# Varying a minibinder against an MJ1316 domain protein

Our target is the MJ1316 RNA cyclic group end recognition domain-containing protein from Methanospirillum.

Target sequence: MRTTHRILLRIWYDPACDFSKVVIGYLNRGASGNCSTIHGSEVTRLENRYIVINHHFAYEEEVYIPYHRIWWITYDSRMIWSRTHR

Starting binder: SAELRRKEDEADLMLSAMMERILARYSNEVVRLSEEDAKRLLREAFEEEFEKLKEEVRRELGEEVVEELEDVKEFAFDELIEEMRNVREEAAQ

In silico complex, binder last:
């Protein structure tokens, strides 16, 4: 199981956690600084290889972000995981 | 464009599948070897398979999609190494 997937699942199923406090930075070519963010409230499910998000305000369709694109994860504004080297 | 995004999504899935195949192929070696030697083995395998993947993507999806793969290459390798560490940790229990 991918480390970032495991981290997100722990938060998703922990009754003491609020997934809406999650923010995920990921590599997105064409975005400003090649980085985009996902807010936890946009996440509809966590699949084996990717995060599924629904951009109600921007898109009618689901968007799939593979875990290997993730740069960092914060919970309640605190860094809980980041890609350490590059 | 929506068409380019669909092609990029397809390439991302192909890359994810490639990494899973590499880890499965060397699952015994990654547990048996030292972490440094296991990482070296996976780097070599990853480089070889990544070049093959680029050629397949170029042929089927186009050069602009290959550029997207190049941008995520090291992120993907880091993910492969983190999965290797998870496999080693589970085997040590």
């Amino acid at each position: 199981m991918r480390t970032t997937h495991r981290i997100l699942l722990r938060i998703w199923y922990d009754p003491a956690c609020d997934f809406s406090k999650v923010v995920i930075g990921y590599l997105n070519r064409g975005a400003s600084g090649n980085c985009s963010t996902i807010h936890g409230s946009e996440v509809t499910r966590l699949e084996n290889r990717y995060i599924v998000i629904n951009h109600h305000f921007a898109y009618e369709e689901e968007v799939y972000i593979p875990y290997h694109r993730i740069w960092w994860i914060t919970y309640d504004s605190r860094m809980i995981w980041s890609r350490t080297h590059r | 464009s929506a068409e380019l995004r669909r092609k990029e999504d397809e390439a991302d899935l192909m890359l994810s599948a490639m990494m899973e195949r590499i880890l499965a192929r060397y699952s015994n070696e990654v547990v048996r070897l030292s972490e440094e030697d296991a990482k070296r083995l996976l780097r070599e395998a990853f480089e070889e398979e990544f070049e093959k993947l680029k050629e397949e993507v170029r042929r089927e999806l186009g050069e602009e999609v290959v550029e997207e793969l190049e941008d995520v290459k090291e992120f993907a390798f880091d993910e492969l190494i983190e999965e290797m560490r998870n496999v080693r940790e589970e085997a040590a229990q």

All structures and binding outcomes here are computed predictions, not measurements.

## 1. E67->R + E82->S

We begin on the binder's third helix, where E67 forms a salt bridge with target R29 and E82 hydrogen-bonds to target T3. The binder bearing both substitutions is predicted to underperform the starting design, which remains our template, the best design so far. No reliable pose emerges. Arginine may repel R29, but we cannot separate the two changes.

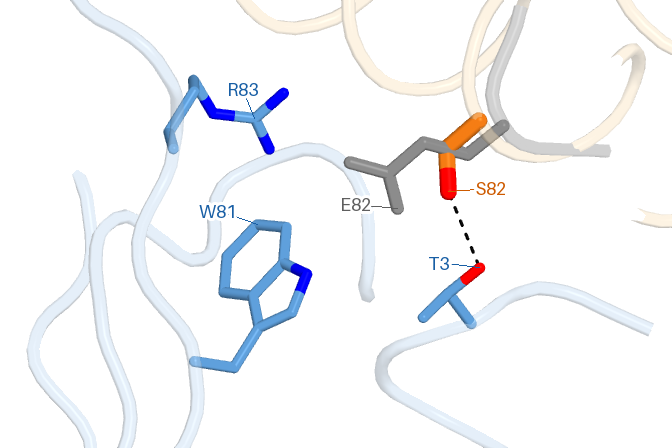
E82->S near target T3, W81 and R83, with the old side chain gray, the new one orange and target residues blue. Throughout, dashed lines are the polar contacts of just the one model drawn; the text counts only contacts that most of the models share.

## 2. E20->K + N86->D

Binder E20, on helix 1, pairs with target R2 and R49, while N86, on helix 3, hydrogen-bonds to target M1, T3 and R6. For this mutant, predicted binding is diminished. Its placement is uncertain, though a lysine facing two arginines is a plausible liability.

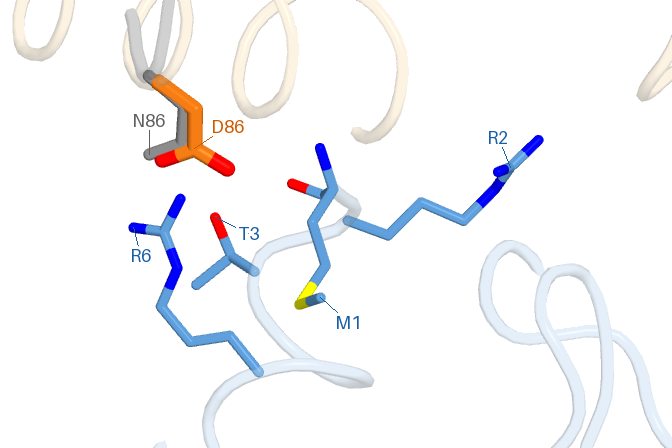
N86->D, overlaid on the template's pose, with target M1, R2, T3 and R6.

## 3. D71->F

On helix 3, binder D71 makes a salt bridge with target R29. The computed effect of phenylalanine here is strongly favorable for binding, and this mutant becomes the template. F71 lies against target L27, R29 and N34, and several hydrogen bonds rearrange elsewhere. A broad ring covering leucine and the arginine's hydrocarbon stem is probably worth more than the old charge pair.

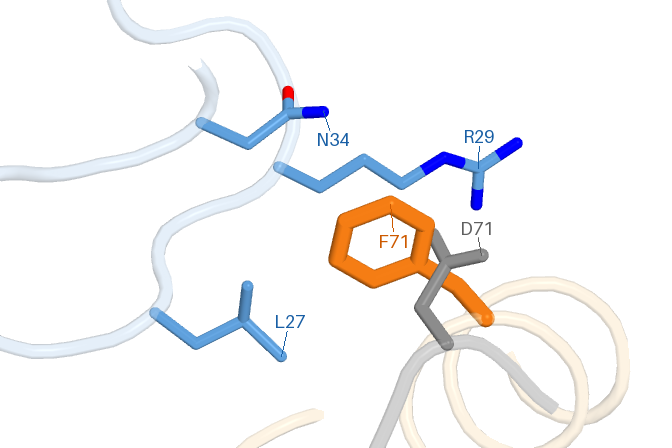
D71->F with target L27, R29 and N34.

## 4. F71->Y + F75->D

Now take F71 together with its helix neighbor F75, which touches target L27, R69, I70, W71 and R83. The binder bearing this pair is predicted to fall short of the template. Y71 keeps the ring's contacts and adds a hydrogen bond to target N34, whereas D75 retains only R83, through a salt bridge. Lost packing at 75 is the likelier cost, though neither change is tested alone.

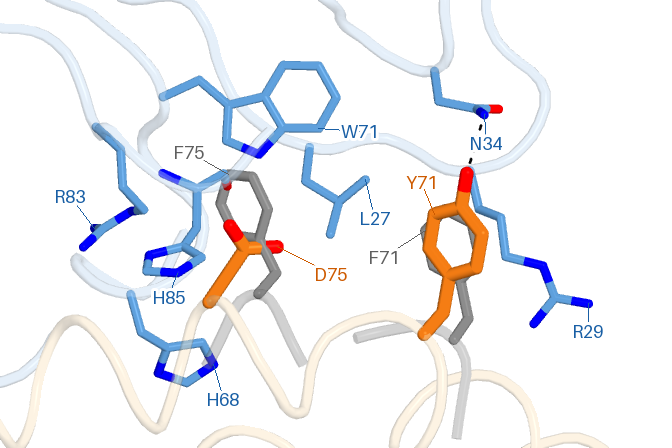
F71->Y + F75->D with target residues including L27, R29, N34, W71 and R83.

## 5. E68->I

Binder E68, on helix 3, bridges two target arginines, R29 and R69. With isoleucine there, modelled binding is sharply diminished. I68 still rests on R29, but both salt bridges are gone, suggesting that nonpolar contact cannot replace the charge.

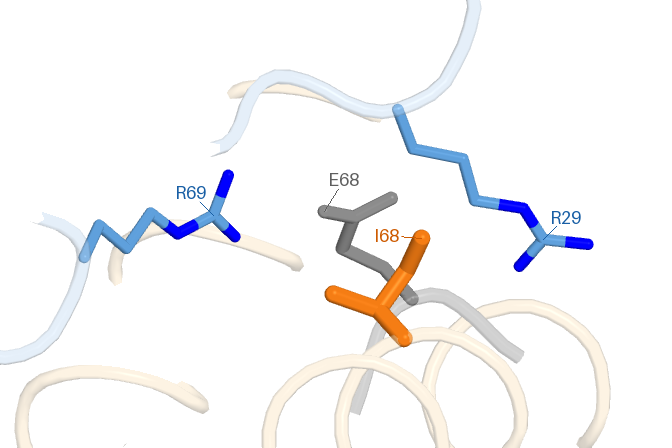
E68->I with target R29 and R69.

## 6. D12->L

Over on helix 1, binder D12 sits against target P66, hydrogen-bonds to H68 and pairs with R69. The predicted effect of leucine is strongly unfavorable for binding, and the binder has no dependable pose. Leucine branches much as aspartate does, so the missing polar interactions are the likely cause.

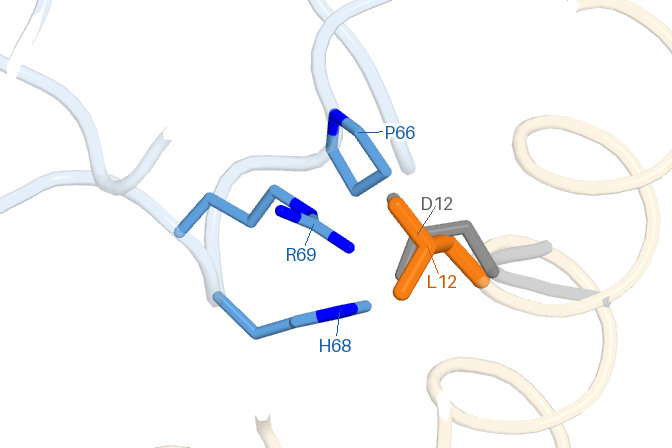
D12->L, overlaid on the template's pose, with target P66, H68 and R69.

## 7. E68->Q

We return to binder E68 and its salt bridges to target R29 and R69. The binder bearing glutamine is expected to underperform the template. Q68 only grazes the two arginines. Since glutamine keeps roughly the same shape, we can infer, as with isoleucine, that the negative charge matters.

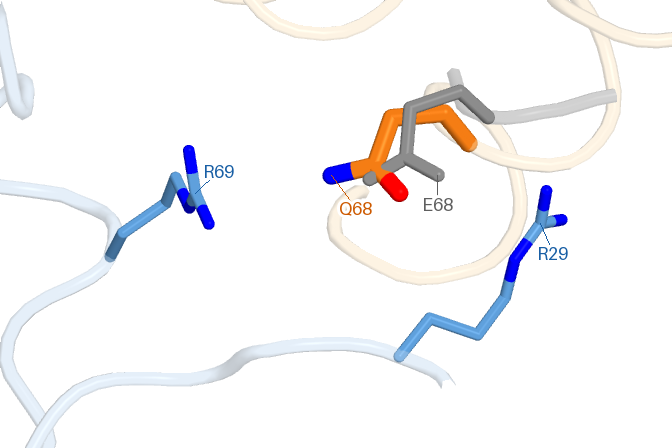
E68->Q with target R29 and R69.

## 8. D12->Q + E82->H

Binder D12 engages target P66, H68 and R69, and in this template E82 hydrogen-bonds to target T84. For the double mutant, predicted binding is greatly diminished. We have no trustworthy pose to inspect. Losing the charge at 12 would fit the leucine result, but the histidine may contribute.

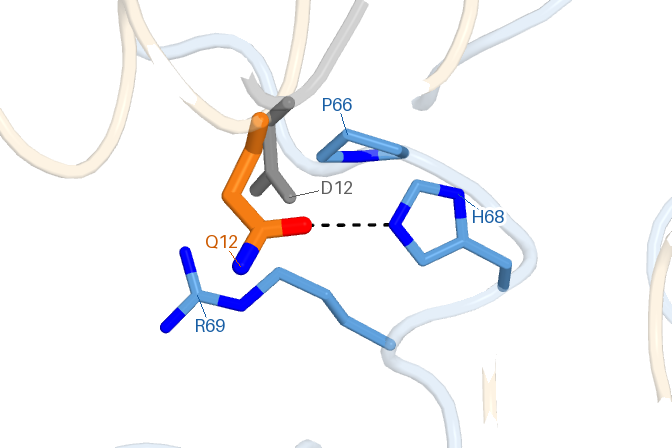
D12->Q with target P66, H68 and R69.

## 9. F71->I

Binder F71 covers target L27, R29 and N34. What happens with isoleucine? The computed effect is strongly unfavorable for binding, and the binder cannot be placed with confidence. Hydrophobicity alone seems insufficient: a shorter, branched side chain offers neither the ring's flat face nor the original aspartate's charge.

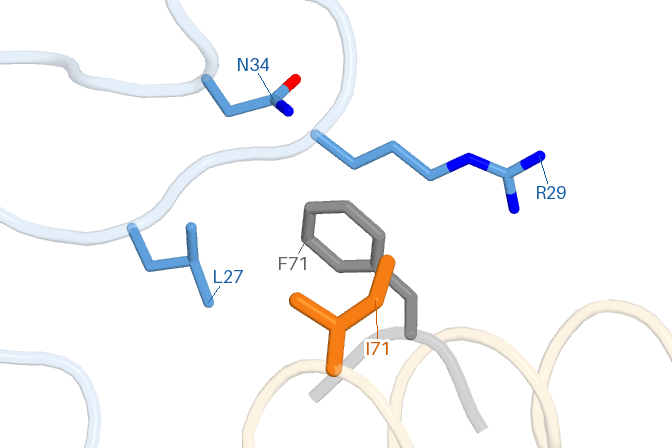
F71->I with target L27, R29 and N34.

## 10. V72->L

Next door, binder V72 nestles against target L27 and R69. The binder bearing leucine is predicted to trail the template. L72 keeps R69 but loses L27, and binder L15 and M19 lose touch with target H68. The extra bulk may disturb how the two helices settle onto the target.

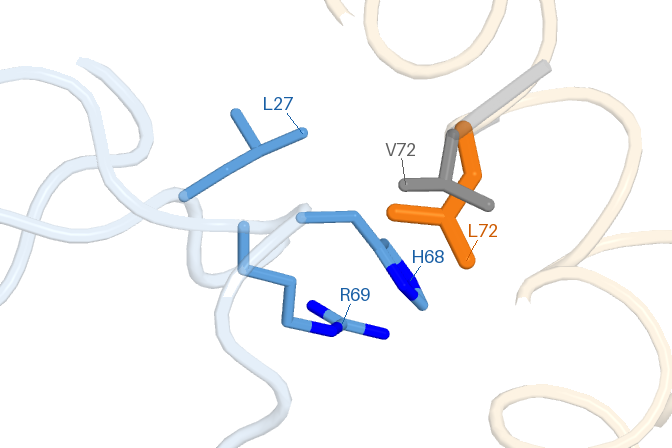
V72->L with target L27, H68 and R69.

## 11. D12->E + F71->E

Here glutamate replaces both binder D12, beside target P66, H68 and R69, and binder F71, beside target L27, R29 and N34. This mutant's modelled binding is greatly diminished, with no credible pose. Removing the ring could be enough to explain that, so we cannot tell whether position 12 accepts a longer acid.

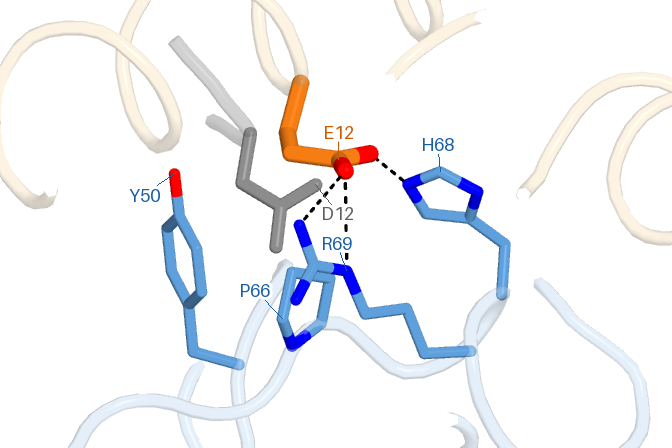
D12->E with target Y50, P66, H68 and R69.

## 12. F75->M

Binder F75 contacts target L27, R69, I70, W71 and R83. The predicted effect of methionine is about neutral for binding, and the template keeps F75. M75 reaches the same residues, which suggests that this site needs a sizeable nonpolar side chain, aromatic or not.

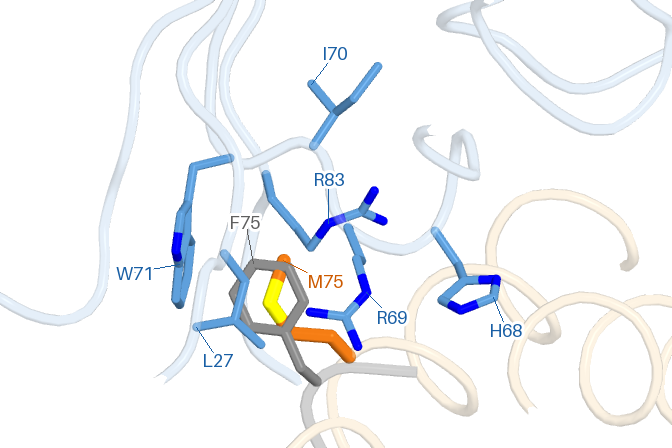
F75->M with target L27, H68, R69, I70, W71 and R83.

## 13. L15->Y + E82->R

Binder L15, on helix 1, leans on target H68, while E82 hydrogen-bonds to target T84. The binder bearing these substitutions is predicted to underperform the template by a wide margin. Its pose is unresolved. Tyrosine might crowd H68, or the new arginine might be repelled by target R83.

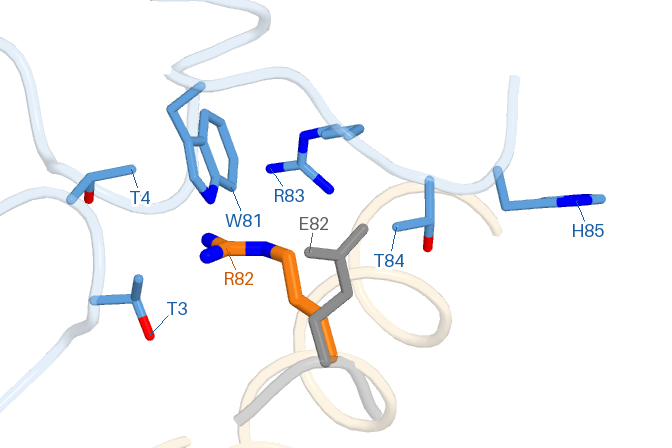
E82->R, overlaid on the template's pose, with target residues including T3, R83 and T84.

## 14. F71->V

Now valine takes the place of binder F71 against target L27, R29 and N34. For this mutant, computed binding is sharply diminished, and no convincing pose appears. Like isoleucine, valine branches near the backbone and probably cannot span the patch that the ring covers.

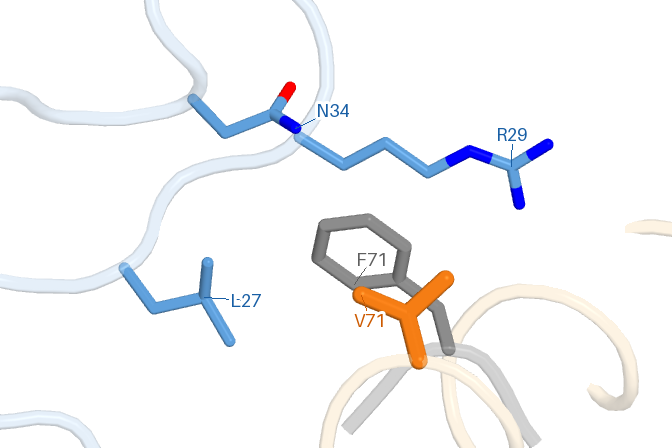
F71->V with target L27, R29 and N34.

## 15. D9->Q + E83->N

Binder D9, on helix 1, scarcely reaches target Y64. Binder E83, on helix 3, touches target R2 and hydrogen-bonds to T3. The predicted effect of this pair is favorable for binding, and both substitutions enter the template. Q9 lies against Y64 and hydrogen-bonds to its backbone, while N83 keeps R2 but gives up T3. Glutamine's longer reach is an appealing explanation, although neither substitution can claim the credit alone.

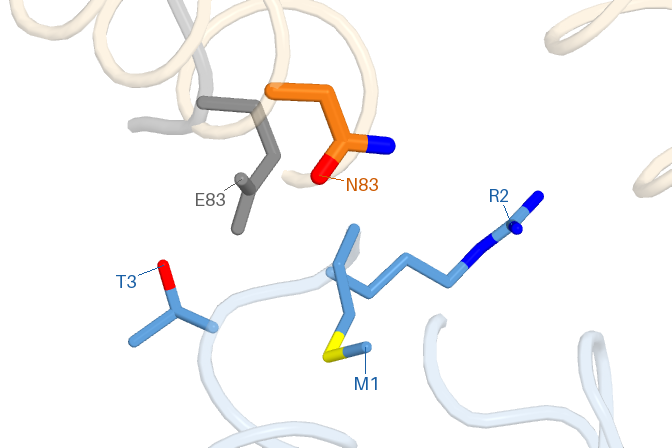
E83->N with target M1, R2 and T3.

## 16. E8->I

Binder E8, on helix 1, has no consistent contact with the target. The binder bearing isoleucine is predicted to outperform the template, and replaces it. I8 only brushes target R69, so its own contacts hardly explain the result. The benefit may be indirect: binder R6 gains a salt bridge to target E61, and binder D12 and S16 gain contacts with target H68, though some other interactions drop away.

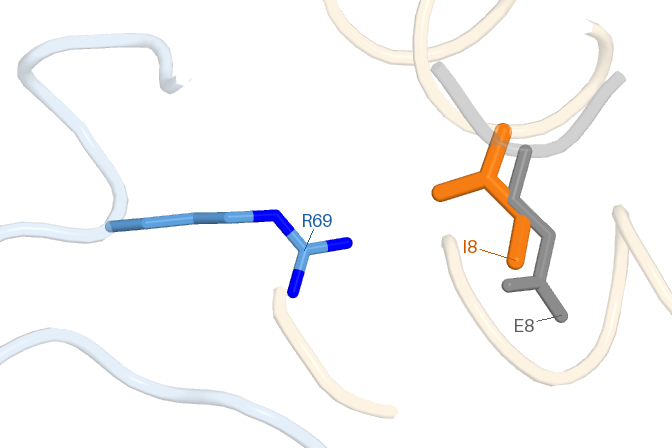
E8->I with target R69.

## 17. V72->W + N86->L

Binder V72 sits against target L27 and R69, and N86 hydrogen-bonds to target T3 and the backbone of M1. For this mutant, predicted binding is greatly diminished, leaving no reliable pose. Tryptophan may overfill a site where leucine already fares worse than valine, and L86 cannot make side-chain hydrogen bonds. Either could be responsible.

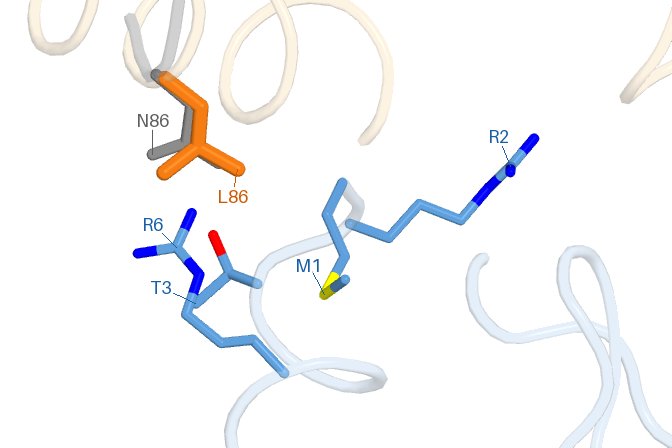
N86->L, overlaid on the template's pose, with target M1, R2, T3 and R6.

## What this target wants

The best design overall is mutant 16, which carries E8->I + D9->Q + D71->F + E83->N. It has a confidently modelled interface and is predicted to bind far better than the start.

Its sequence: SAELRRKIQEADLMLSAMMERILARYSNEVVRLSEEDAKRLLREAFEEEFEKLKEEVRRELGEEVVEELEFVKEFAFDELIENMRNVREEAAQ

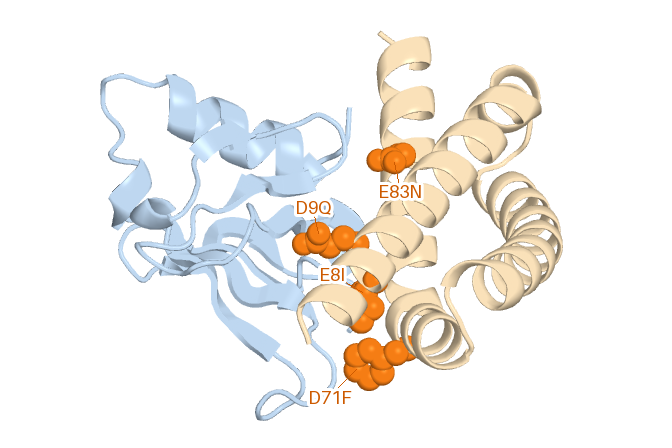
The final complex, with the target pale blue, the binder pale orange and the side chains of E8->I + D9->Q + D71->F + E83->N as orange spheres.

So what should we take away? Against this arginine-rich surface, the predictions favor well-placed acids on helices 1 and 3. The clearest cases are binder D12, facing target H68 and R69, and binder E68, between target R29 and R69. Keeping binder L15, E20, E67, E82 and N86 also looks prudent, though that evidence comes only from double mutants.

Yet an acid is not favored beside every arginine. Around target L27, the predictions prefer a nonpolar cluster on the binder: phenylalanine at 71, a compact valine at 72, and phenylalanine or methionine at 75. They also favor isoleucine at 8, and glutamine at 9 together with asparagine at 83.

They argue against neutralizing binder positions 12 or 68, putting short branched side chains at 71, or adding bulk at 72. More tentatively, they warn against turning interface acids into positive charges in front of the target's arginines.